# Side-chain substitutions in a minibinder against an ArnR1-like winged helix-turn-helix protein

Target, an ArnR1-like winged helix-turn-helix domain-containing protein from Nitrososphaeria (possibly one domain of it): MEIYNDILSAIKLELTNGEAKPTRVQSLSNLAYDKLARYLDELESKKMIVQNPLGITEKGHDFLQDYDRIRDFVREMGVKYLDVSGRGEIYER

Starting design, an 86-residue minibinder: SSLEEEIRLIRKALRAIREAKAAGKSAREVAEAIYRVYAENGRDIMGEFFYDIVTEASGGDEEKMHKILDEFERYLERRLRELLSQ

Structure prediction before any mutation:
């Protein structure tokens, strides 16, 4: 979940500068190349991005907004085991 | 993605929570009802994520899960008031 948010945020930022290139997204997300490639395929299969050229769909933008709301909720509760984690991976990169 | 869409989504989620509680549903059933609201409104990935957070954080414990869901209901109520004041 955090990884999805990081990748989508990097794509969004690079699109404001023109074109989002995978090598720039890799640098911003701090991921190994093969791991980024797998995540991009996952995000595309979920209809959150398009590739060649790299872009964000409306569903991808909705995810970014929803992630912010969930982060706000978790922060308000102040409980450590309510970490925003996608299948137990949020604190592991 | 609009203010109106966000208000409608929150109202649907609050209604689902309250109806499931009034029907005596288990905490898992309340969480499932929230998931369905997200899924029916094109937010299935976030609905799935929320469900996983609730189950993981509670360890599947019914009492803890109810507490988390009560906290979420209050959060949604607060967010709704904030949005309606704009």
């Amino acid at each position: 979940m955090e990884i999805y948010n990081d990748i989508l945020s990097a794509i969004k930022l690079e699109l404001t500068n023109g074109e989002a290139k995978p090598t720039r997204v890799q640098s911003l997300s701090n991921l190994a190349y093969d791991k980024l490639a797998r995540y991009l395929d996952e995000l595309e299969s979920k209809k959150m991005i398009v590739q060649n050229p790299l872009g964000i769909t409306e569903k991808g933008h909705d995810f970014l907004q929803d992630y912010d709301r969930i982060r706000d909720f978790v922060r308000e509760m102040g409980v450590k085991y309510l970490d925003v984690s996608g299948r137990g991976e949020i604190y592991e990169r | 993605s609009s203010l109106e869409e966000e208000i409608r989504l929150i109202r649907k989620a609050l209604r689902a929570i309250r109806e499931a509680k009034a029907a005596g549903k288990s905490a898992r059933e309340v969480a499932e009802a929230i998931y369905r609201v997200y899924a029916e409104n094109g937010r299935d990935i976030m609905g799935e994520f929320f469900y996983d957070i609730v189950t993981e954080a509670s360890g599947g414990d019914e009492e803890k899960m109810h507490k988390i869901l009560d906290e979420f209901e209050r959060y949604l109520e607060r967010r709704l008031r904030e949005l309606l004041s704009q």

The site was largely helical. Along it, the target presented a nonpolar strip of Met1, Phe63, Tyr67, Ile70 and Phe73, bordered by charged residues including Lys59, Asp62, Asp66, Arg69 and Glu76. The starting binder covered the strip with helices 3 and 4, while its Glu6, Arg43, Asp44 and Arg78 formed salt bridges around it.

Every structure and every effect on binding described here came from computation, not experiment. Each step made substitutions in the working design, the best binder sequence up to that point, and was compared with it.

## Step 1: Asp44 to Val, Phe72 to Asp, Tyr75 to Asp

Together, these substitutions lowered predicted affinity and were discarded. In the starting binder, Asp44 on helix 3 paired with target Lys59, while Phe72 and Tyr75 on helix 4 lay against target Phe73. The variant could not be placed reliably on the target. Losing a salt bridge and putting carboxylates where aromatic rings had packed were both plausible causes.

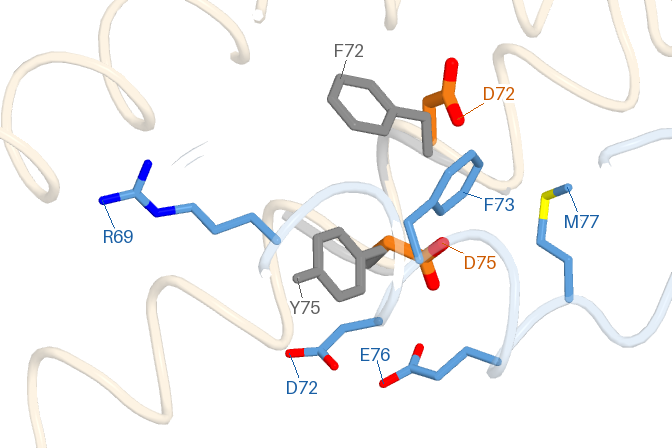
Tyr75 to Asp and Phe72 to Asp, laid onto the earlier pose near target Arg69, Phe73 and Glu76, with old side chains gray, new ones orange and target residues blue. Each close-up shows one of several predicted models, with close polar atoms joined by dashes; the description keeps to bonds found in a majority of the models.

## Step 2: Ile68 to Tyr

Ile68 to Tyr left predicted affinity about the same and was not kept. On helix 4, the isoleucine had only grazed target Phe73 and Met77, whereas the tyrosine packed against Met77. That gain may have been offset elsewhere, as binder Met46 lost contact with target Phe63 and binder Tyr75 with target Glu76.

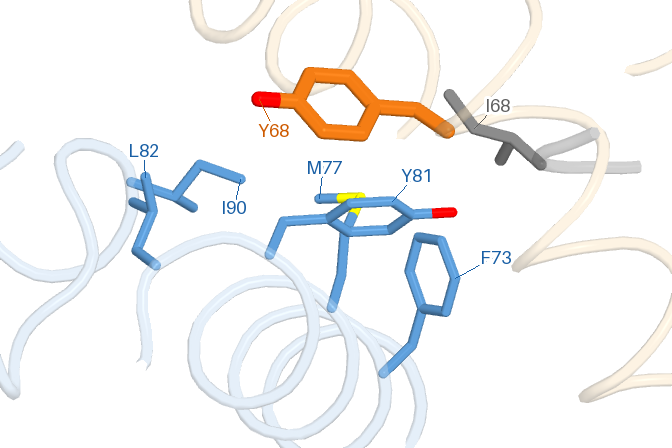
Ile68 to Tyr, with target Phe73, Met77, Tyr81 and Leu82.

## Step 3: Phe49 to Lys, Glu56 to Leu, Glu71 to Asp

This variant was expected to be a weaker binder and was set aside. Binder Phe49, on helix 3, had covered target Met1 and Ile70, and binder Glu71 had rested on target Phe73; position 56 had no lasting contact. No dependable binding pose emerged. Burying lysine's charge against nonpolar residues seemed the likeliest problem, although it was not tested alone.

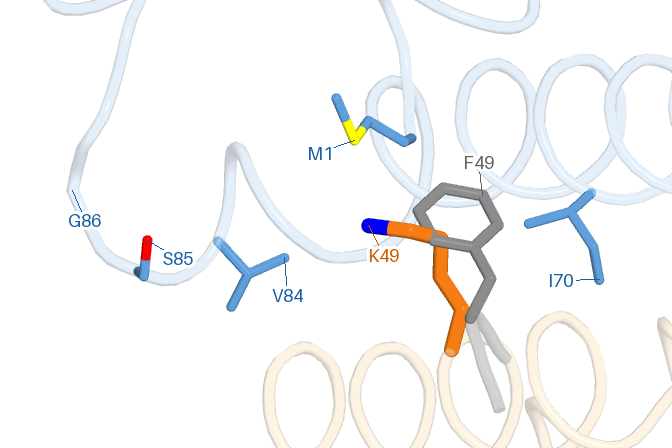
Phe49 to Lys, with target Met1, Ile70 and Val84.

## Step 4: Phe72 to Trp

Predicted affinity was essentially unchanged by Phe72 to Trp, so phenylalanine stayed. Both rings packed against target Phe73, and the larger indole found no additional partner. Meanwhile, binder Met46 slipped away from target Phe63 and Tyr67, and binder Tyr75 from target Glu76.

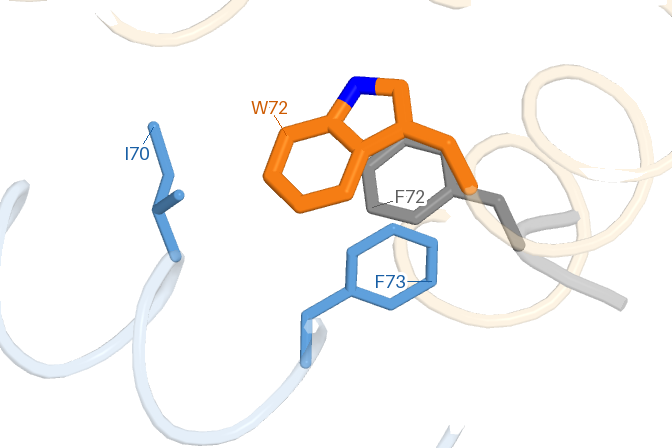
Phe72 to Trp, with target Ile70 and Phe73.

## Step 5: Glu6 to Arg, Gly42 to Ser, Ile53 to Leu

Predicted affinity was lower with this combination, which was dropped. Binder Glu6, on helix 1, had formed a salt bridge with target Arg69. The binder's loop residue Gly42 had only brushed target Lys59, as its Ile53 had target Ile70 and Val84. The variant's position on the target was uncertain, leaving open whether the charge reversal, a less flexible loop or the reshaped side chain mattered most.

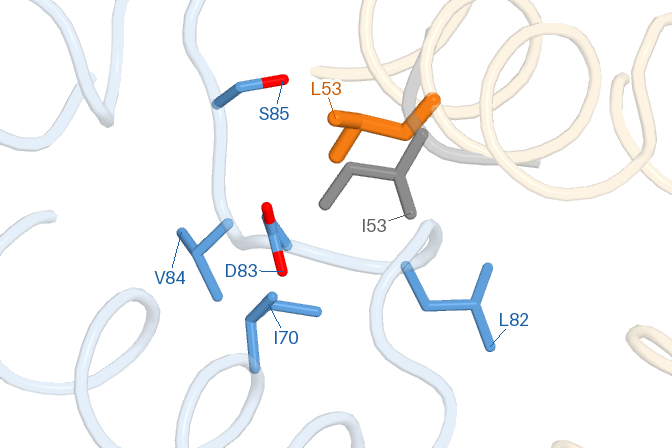
Ile53 to Leu, laid onto the earlier pose near target Ile70, Leu82 and Val84.

## Step 6: Glu5 to Arg, Phe49 to Leu, Glu56 to Lys

These substitutions raised predicted affinity, and the variant became the working design. Binder Glu5 had made no lasting contact, but arginine reached from helix 1 to form salt bridges with target Glu58 and Asp62. Binder Leu49 kept the phenylalanine's partners, target Met1 and Ile70, and added Tyr67, while position 56 still had no steady partner.

The new charge pairing and the leucine's fit could each have helped. They apparently outweighed some packing lost by binder Ile45 and Met46.

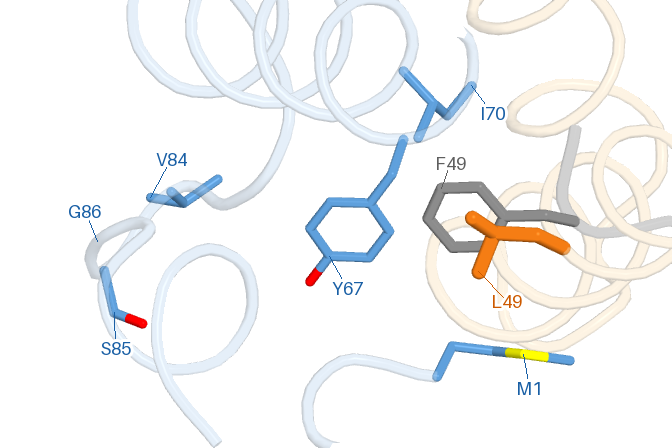
Phe49 to Leu, with target Met1, Tyr67 and Ile70.

## Step 7: Arg43 to Leu, Leu49 to Phe, Phe72 to Leu

The resulting design was expected to be a weaker binder and was not pursued. Binder Arg43, in the loop before helix 3, had bridged target Asp62 and Asp66; leucine only skimmed Asp66. Binder Phe49 traded target Tyr67 for Val74, and binder Leu72 still met target Phe73.

The whole binder shifted, its Arg5 leaving target Glu58 and engaging Asp66. This suggested that Arg43 had helped hold the pose, though the other substitutions may have contributed.

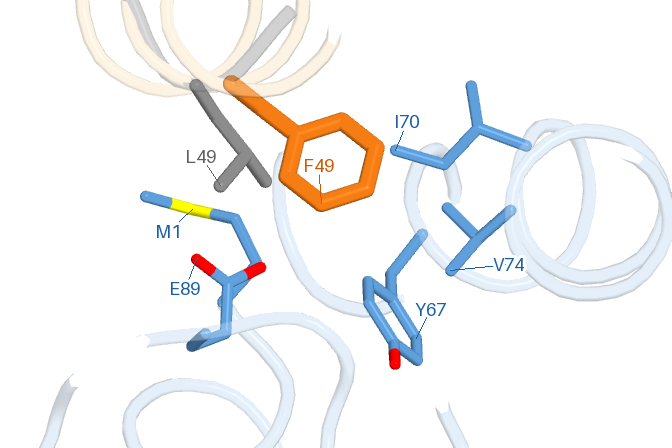
Leu49 to Phe, with target Met1, Tyr67, Ile70 and Val74.

## Step 8: Tyr75 to Phe

With Tyr75 to Phe, predicted affinity was higher, and the substitution was carried forward. The tyrosine had hydrogen-bonded to the backbone of target Arg69 and packed on Phe73. Phenylalanine gave up that bond but lay against target Arg69, Asp72 and Phe73. On helix 1, binder Ser2 gained a hydrogen bond to target Gln65, and binder Arg5 and Glu6 gained packing.

A hydroxyl must shed water to enter an interface, so its hydrogen bond does not always pay. Here, removing it seemed to let the ring settle better.

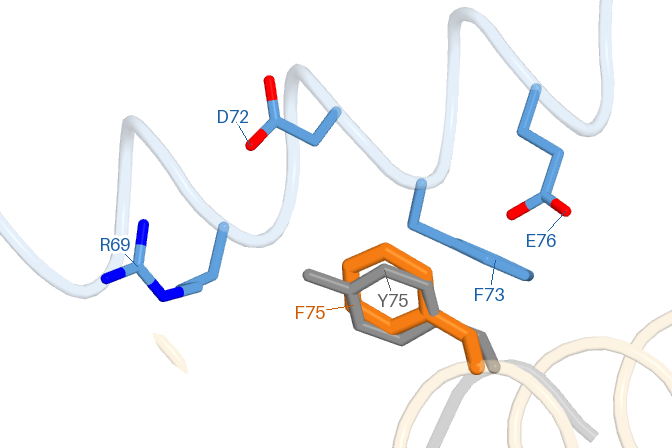
Tyr75 to Phe, with target Arg69, Asp72, Phe73 and Glu76.

## Step 9: Ile45 to Glu, Glu71 to Arg, Arg79 to Asp

This variant was expected to be a stronger binder and replaced the working design. On binder helix 3, Glu45 preserved the isoleucine's packing with target Met1 and Phe63, added Met48, and turned contact with Lys46 into a salt bridge. On helix 4, Arg71 left target Phe73 to pack on Met77 and hydrogen-bond to the Glu76 backbone. Binder Arg79 had faced the like charge of target Arg69, and aspartate formed a salt bridge instead.

Better charge matching probably contributed, but no substitution was isolated. Binder Ser2 lost its hydrogen bond, and binder Glu6 now sat near the like charge of target Asp66.

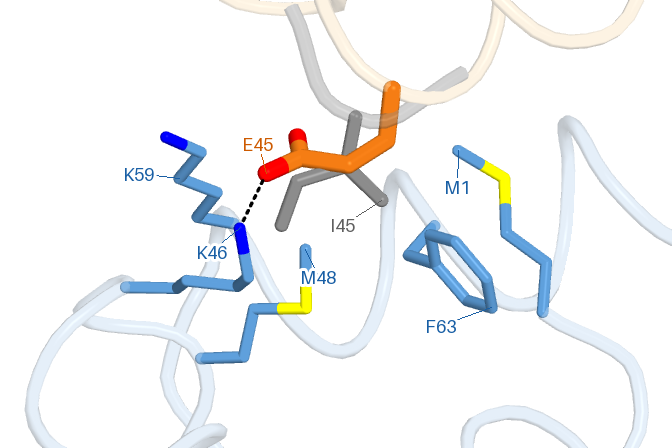
Ile45 to Glu, with target Met1, Lys46, Met48, Lys59 and Phe63.

## Step 10: Met46 to His, Leu49 to Trp, Ile53 to Met

Predicted affinity was far lower after these helix 3 substitutions, and none was kept. Binder His46 met target Asp66 and Ile70, as methionine had. Binder Trp49 lost target Tyr67 and Tyr81 and reached Val84, while binder Met53 exchanged target Ile70 and Tyr81 for Phe73 and Met77. A polar imidazole and a bulky indole may have fitted the nonpolar strip poorly, but the contacts alone did not explain so large a drop.

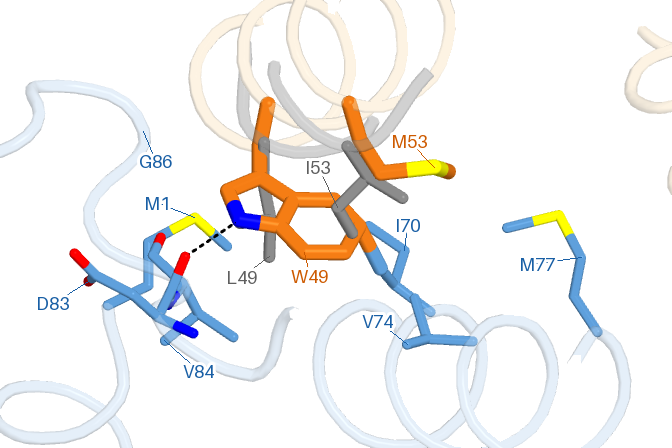
Leu49 to Trp and Ile53 to Met, with target Met1, Ile70, Val74, Met77 and Val84.

## Step 11: Phe50 to Tyr, Arg71 to Lys, Asp79 to Asn

Although chemically conservative, this set lowered predicted affinity and was rejected. Binder Tyr50 kept target Ile70 and added Phe73. However, binder Lys71 lost the arginine's hydrogen bond to the target Glu76 backbone and made only glancing contacts, and neutral binder Asn79 touched target Arg69 without a salt bridge. Those losses, with reduced packing elsewhere, probably outweighed the tyrosine's extra contact.

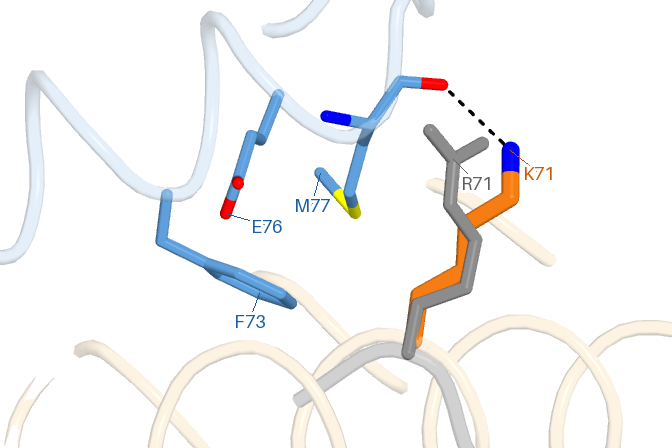
Arg71 to Lys, with target Phe73, Glu76 and Met77.

## Step 12: Leu49 to His, Lys56 to Ala, Phe75 to Thr

A weaker binder was expected from these substitutions, so the working design stood. Binder His49 retained target Met1 and Ile70 but lost Tyr67 and Tyr81. Binder Thr75 hardly reached target Phe73 and Glu76, where phenylalanine had packed broadly, and position 56 was marginal either way. Binder Phe50 also left target Ile70. Poorer nonpolar coverage was the likely cost.

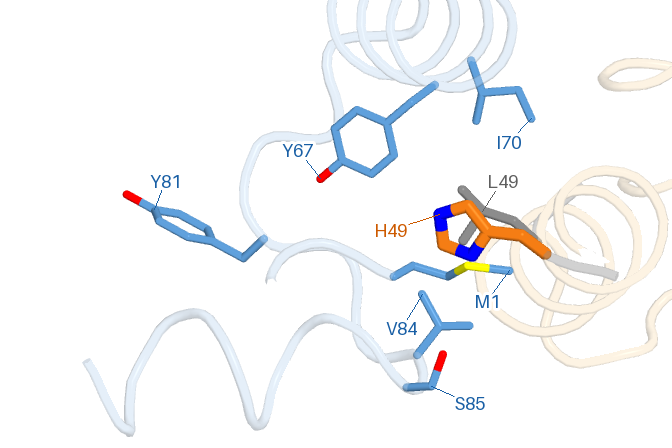
Leu49 to His, with target Met1, Tyr67, Ile70 and Tyr81.

## Step 13: Arg5 to Pro

Arg5 to Pro gave lower predicted affinity and was discarded. The arginine's salt bridges with target Glu58 and Asp62 disappeared, and proline made no lasting contact. As a lone substitution, this supported a real contribution from the arginine, although proline may also have disturbed helix 1.

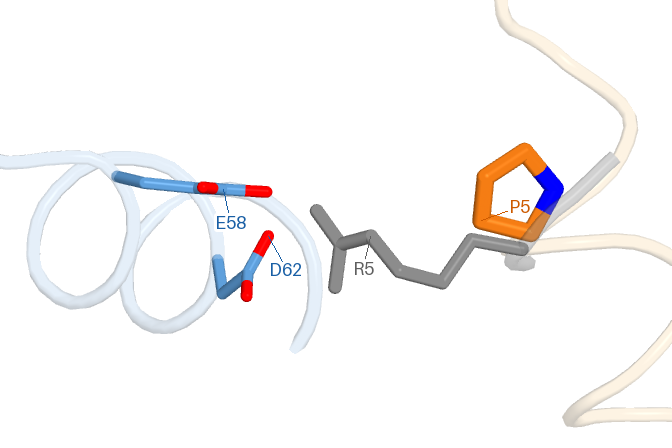
Arg5 to Pro, with target Glu58 and Asp62.

## Step 14: Ala57 to Leu

Ala57 to Leu made no appreciable difference to predicted affinity, and alanine remained. On helix 3, the alanine had packed against target Val79, whereas leucine reached Met77 and Leu82 instead. One nonpolar contact surface seemed simply to have been exchanged for another.

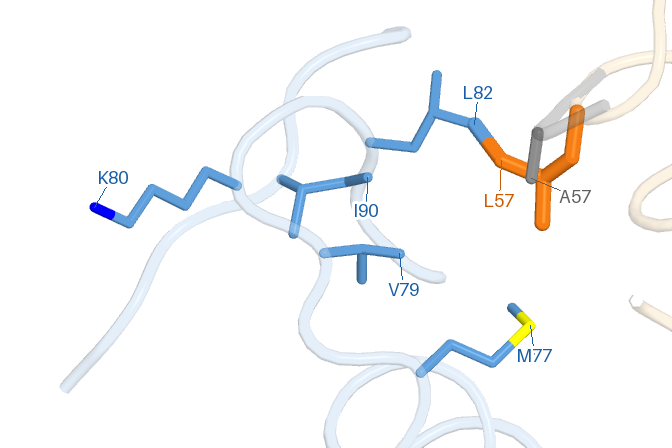
Ala57 to Leu, with target Met77, Val79 and Leu82.

## Step 15: Arg5 to Ala, Lys56 to Phe, Leu76 to Met

Predicted affinity fell with these substitutions, which were not retained. Binder Ala5 could not pair with target Glu58 or Asp62. Binder Phe56 lost the lysine's faint contact with target Val84, while binder Met76 packed more fully on target Arg69 than leucine had. Since alanine suits helices, this result and step 13 together pointed to the missing arginine as the common cause.

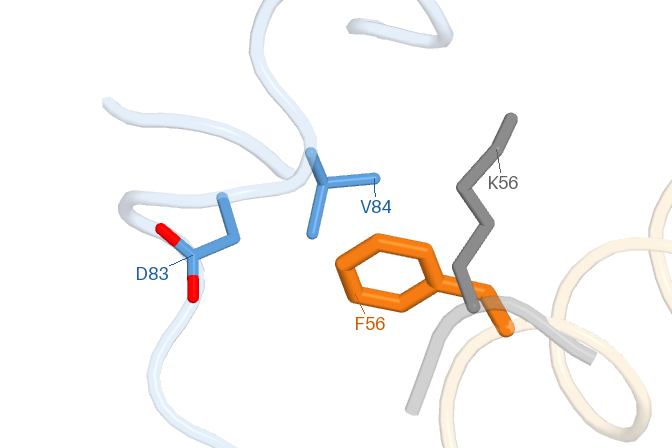
Lys56 to Phe, with target Asp83 and Val84.

## Step 16: Tyr38 to Lys, Asp44 to Gln, Glu45 to Leu

This design was expected to be a much weaker binder and was abandoned. Binder Asp44 and Glu45 had formed salt bridges with target Lys59 and Lys46, respectively, and binder Tyr38 on helix 2 had lightly touched target Arg69. The variant had no trustworthy pose. Removing both acids opposite the lysines, while adding positive charge near an arginine, probably spoiled the electrostatic match.

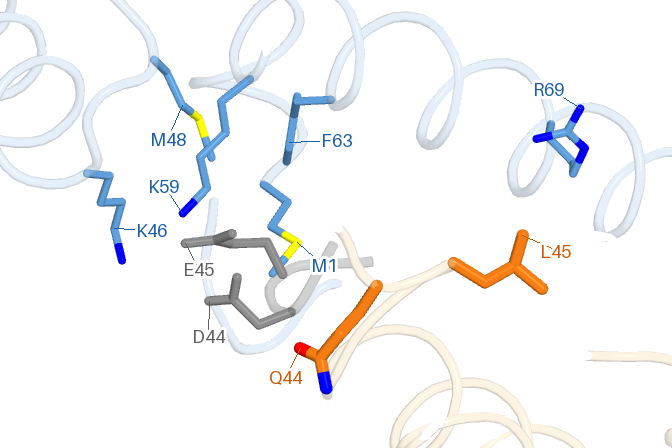
Glu45 to Leu and Asp44 to Gln, laid onto the earlier pose near target Lys46, Lys59 and Phe63.

## Step 17: Glu6 to Arg, Ala31 to Leu, Met46 to Ile

Predicted affinity was higher for this combination, which became the working design. Binder Arg6 gave up the glutamate's salt bridge with target Arg69 but replaced repulsion from Asp66 with a salt bridge. Binder Ile46 left target Ile70 for Phe63 and Tyr67, while position 31 stayed off the interface. Binder Ser2 regained target Gln65, binder Glu45 added target Lys59 and binder Phe50 added target Phe73, although binder Leu49 lost target Ile70.

Glu6 to Arg had also featured in step 5, with different companions. It may have been better placed now that binder Asp79 paired with target Arg69, but its own effect was never isolated.

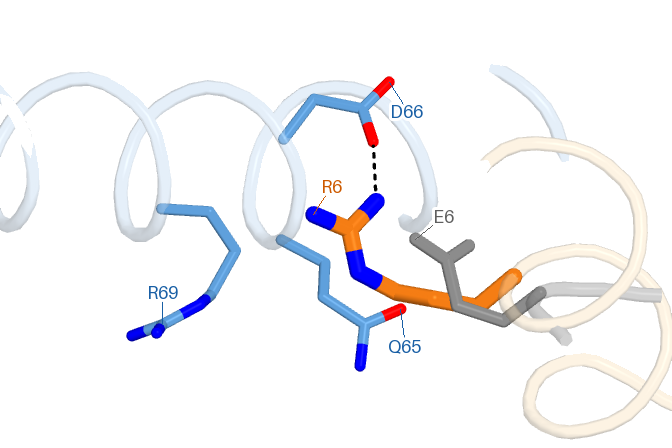
Glu6 to Arg, with target Gln65, Asp66 and Arg69.

## Step 18: Val37 to Ala, Ala57 to Leu, Arg74 to Ala

The variant was expected to bind about as well as the working design and was not adopted. Binder positions 37 and 74 had no steady partners before or after. Binder Leu57 kept target Val79 and added Met77 and Tyr81, and binder Phe75 gained target Glu76. As in step 14, extra bulk at position 57 brought no evident benefit.

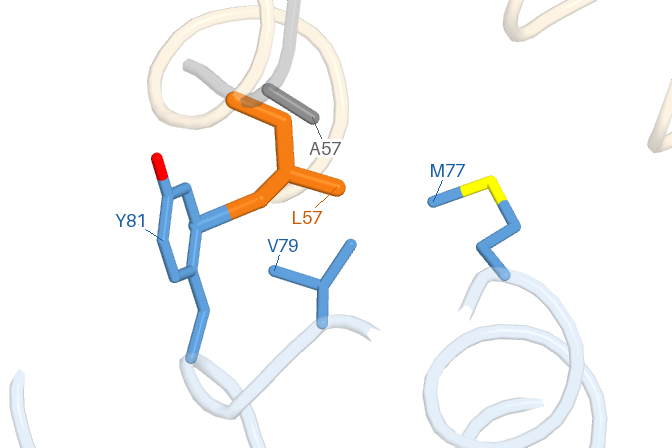
Ala57 to Leu, with target Met77, Val79 and Tyr81.

## Step 19: Glu4 to Asp, Thr55 to Met, His66 to Arg

Predicted affinity held roughly level, and these substitutions were left out. None of these binder positions, on helices 1, 3 and 4, had a persistent target contact with either side chain, which probably explained the lack of effect.

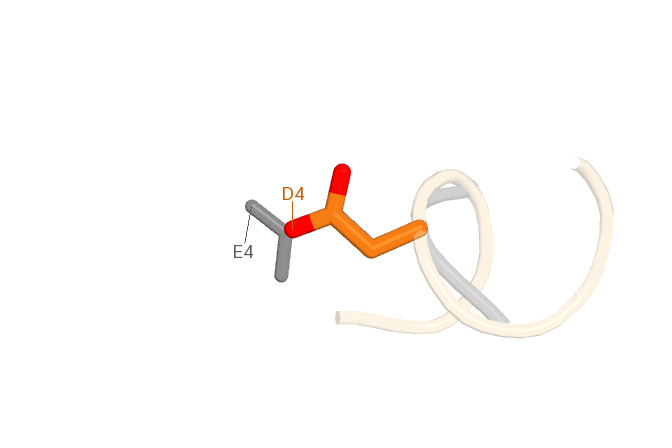
Glu4 to Asp, with no target residue close enough to be drawn.

## The final design and what the target favored

The best design came from step 17 and carried the substitutions of steps 6, 8, 9 and 17. Its interface was modelled with confidence, and its predicted affinity was far higher than that of the starting design.

Final design: SSLERRIRLIRKALRAIREAKAAGKSAREVLEAIYRVYAENGRDEIGELFYDIVTKASGGDEEKMHKILDRFERFLERDLRELLSQ

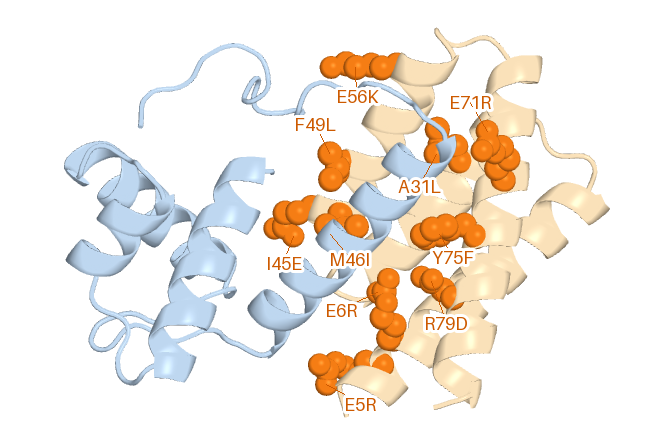
The whole final complex, with the target pale blue, the binder pale orange and side chains that differ from the start as orange spheres.

The predictions favored a nonpolar center. Binder Ile46, Leu49, Phe50 and Ile53 covered target Met1, Phe63, Tyr67, Ile70, Phe73 and Val74, and binder Ile68, Phe72 and Phe75 gathered around target Phe73. The clearest single gain came from phenylalanine in place of tyrosine at binder position 75. Leucine suited binder position 49, where variants introducing lysine, histidine or a large aromatic ring all fared worse, though always alongside other substitutions.

Around that center, the predictions favored complementary charge. The target's acidic patch of Glu58, Asp62 and Asp66 was met by arginines at binder positions 5, 6 and 43, and its Lys46, Lys59 and Arg69 by acids at binder positions 44, 45 and 79. At target Glu76, binder Arg71 bonded to the backbone and binder Arg78 paired with the side chain.

The changes to avoid, on these predictions, were removing those charged partners and placing polar or charged side chains on the nonpolar strip. Enlarging binder positions 57, 68 or 72, or altering only residues away from the interface, brought no predicted gain.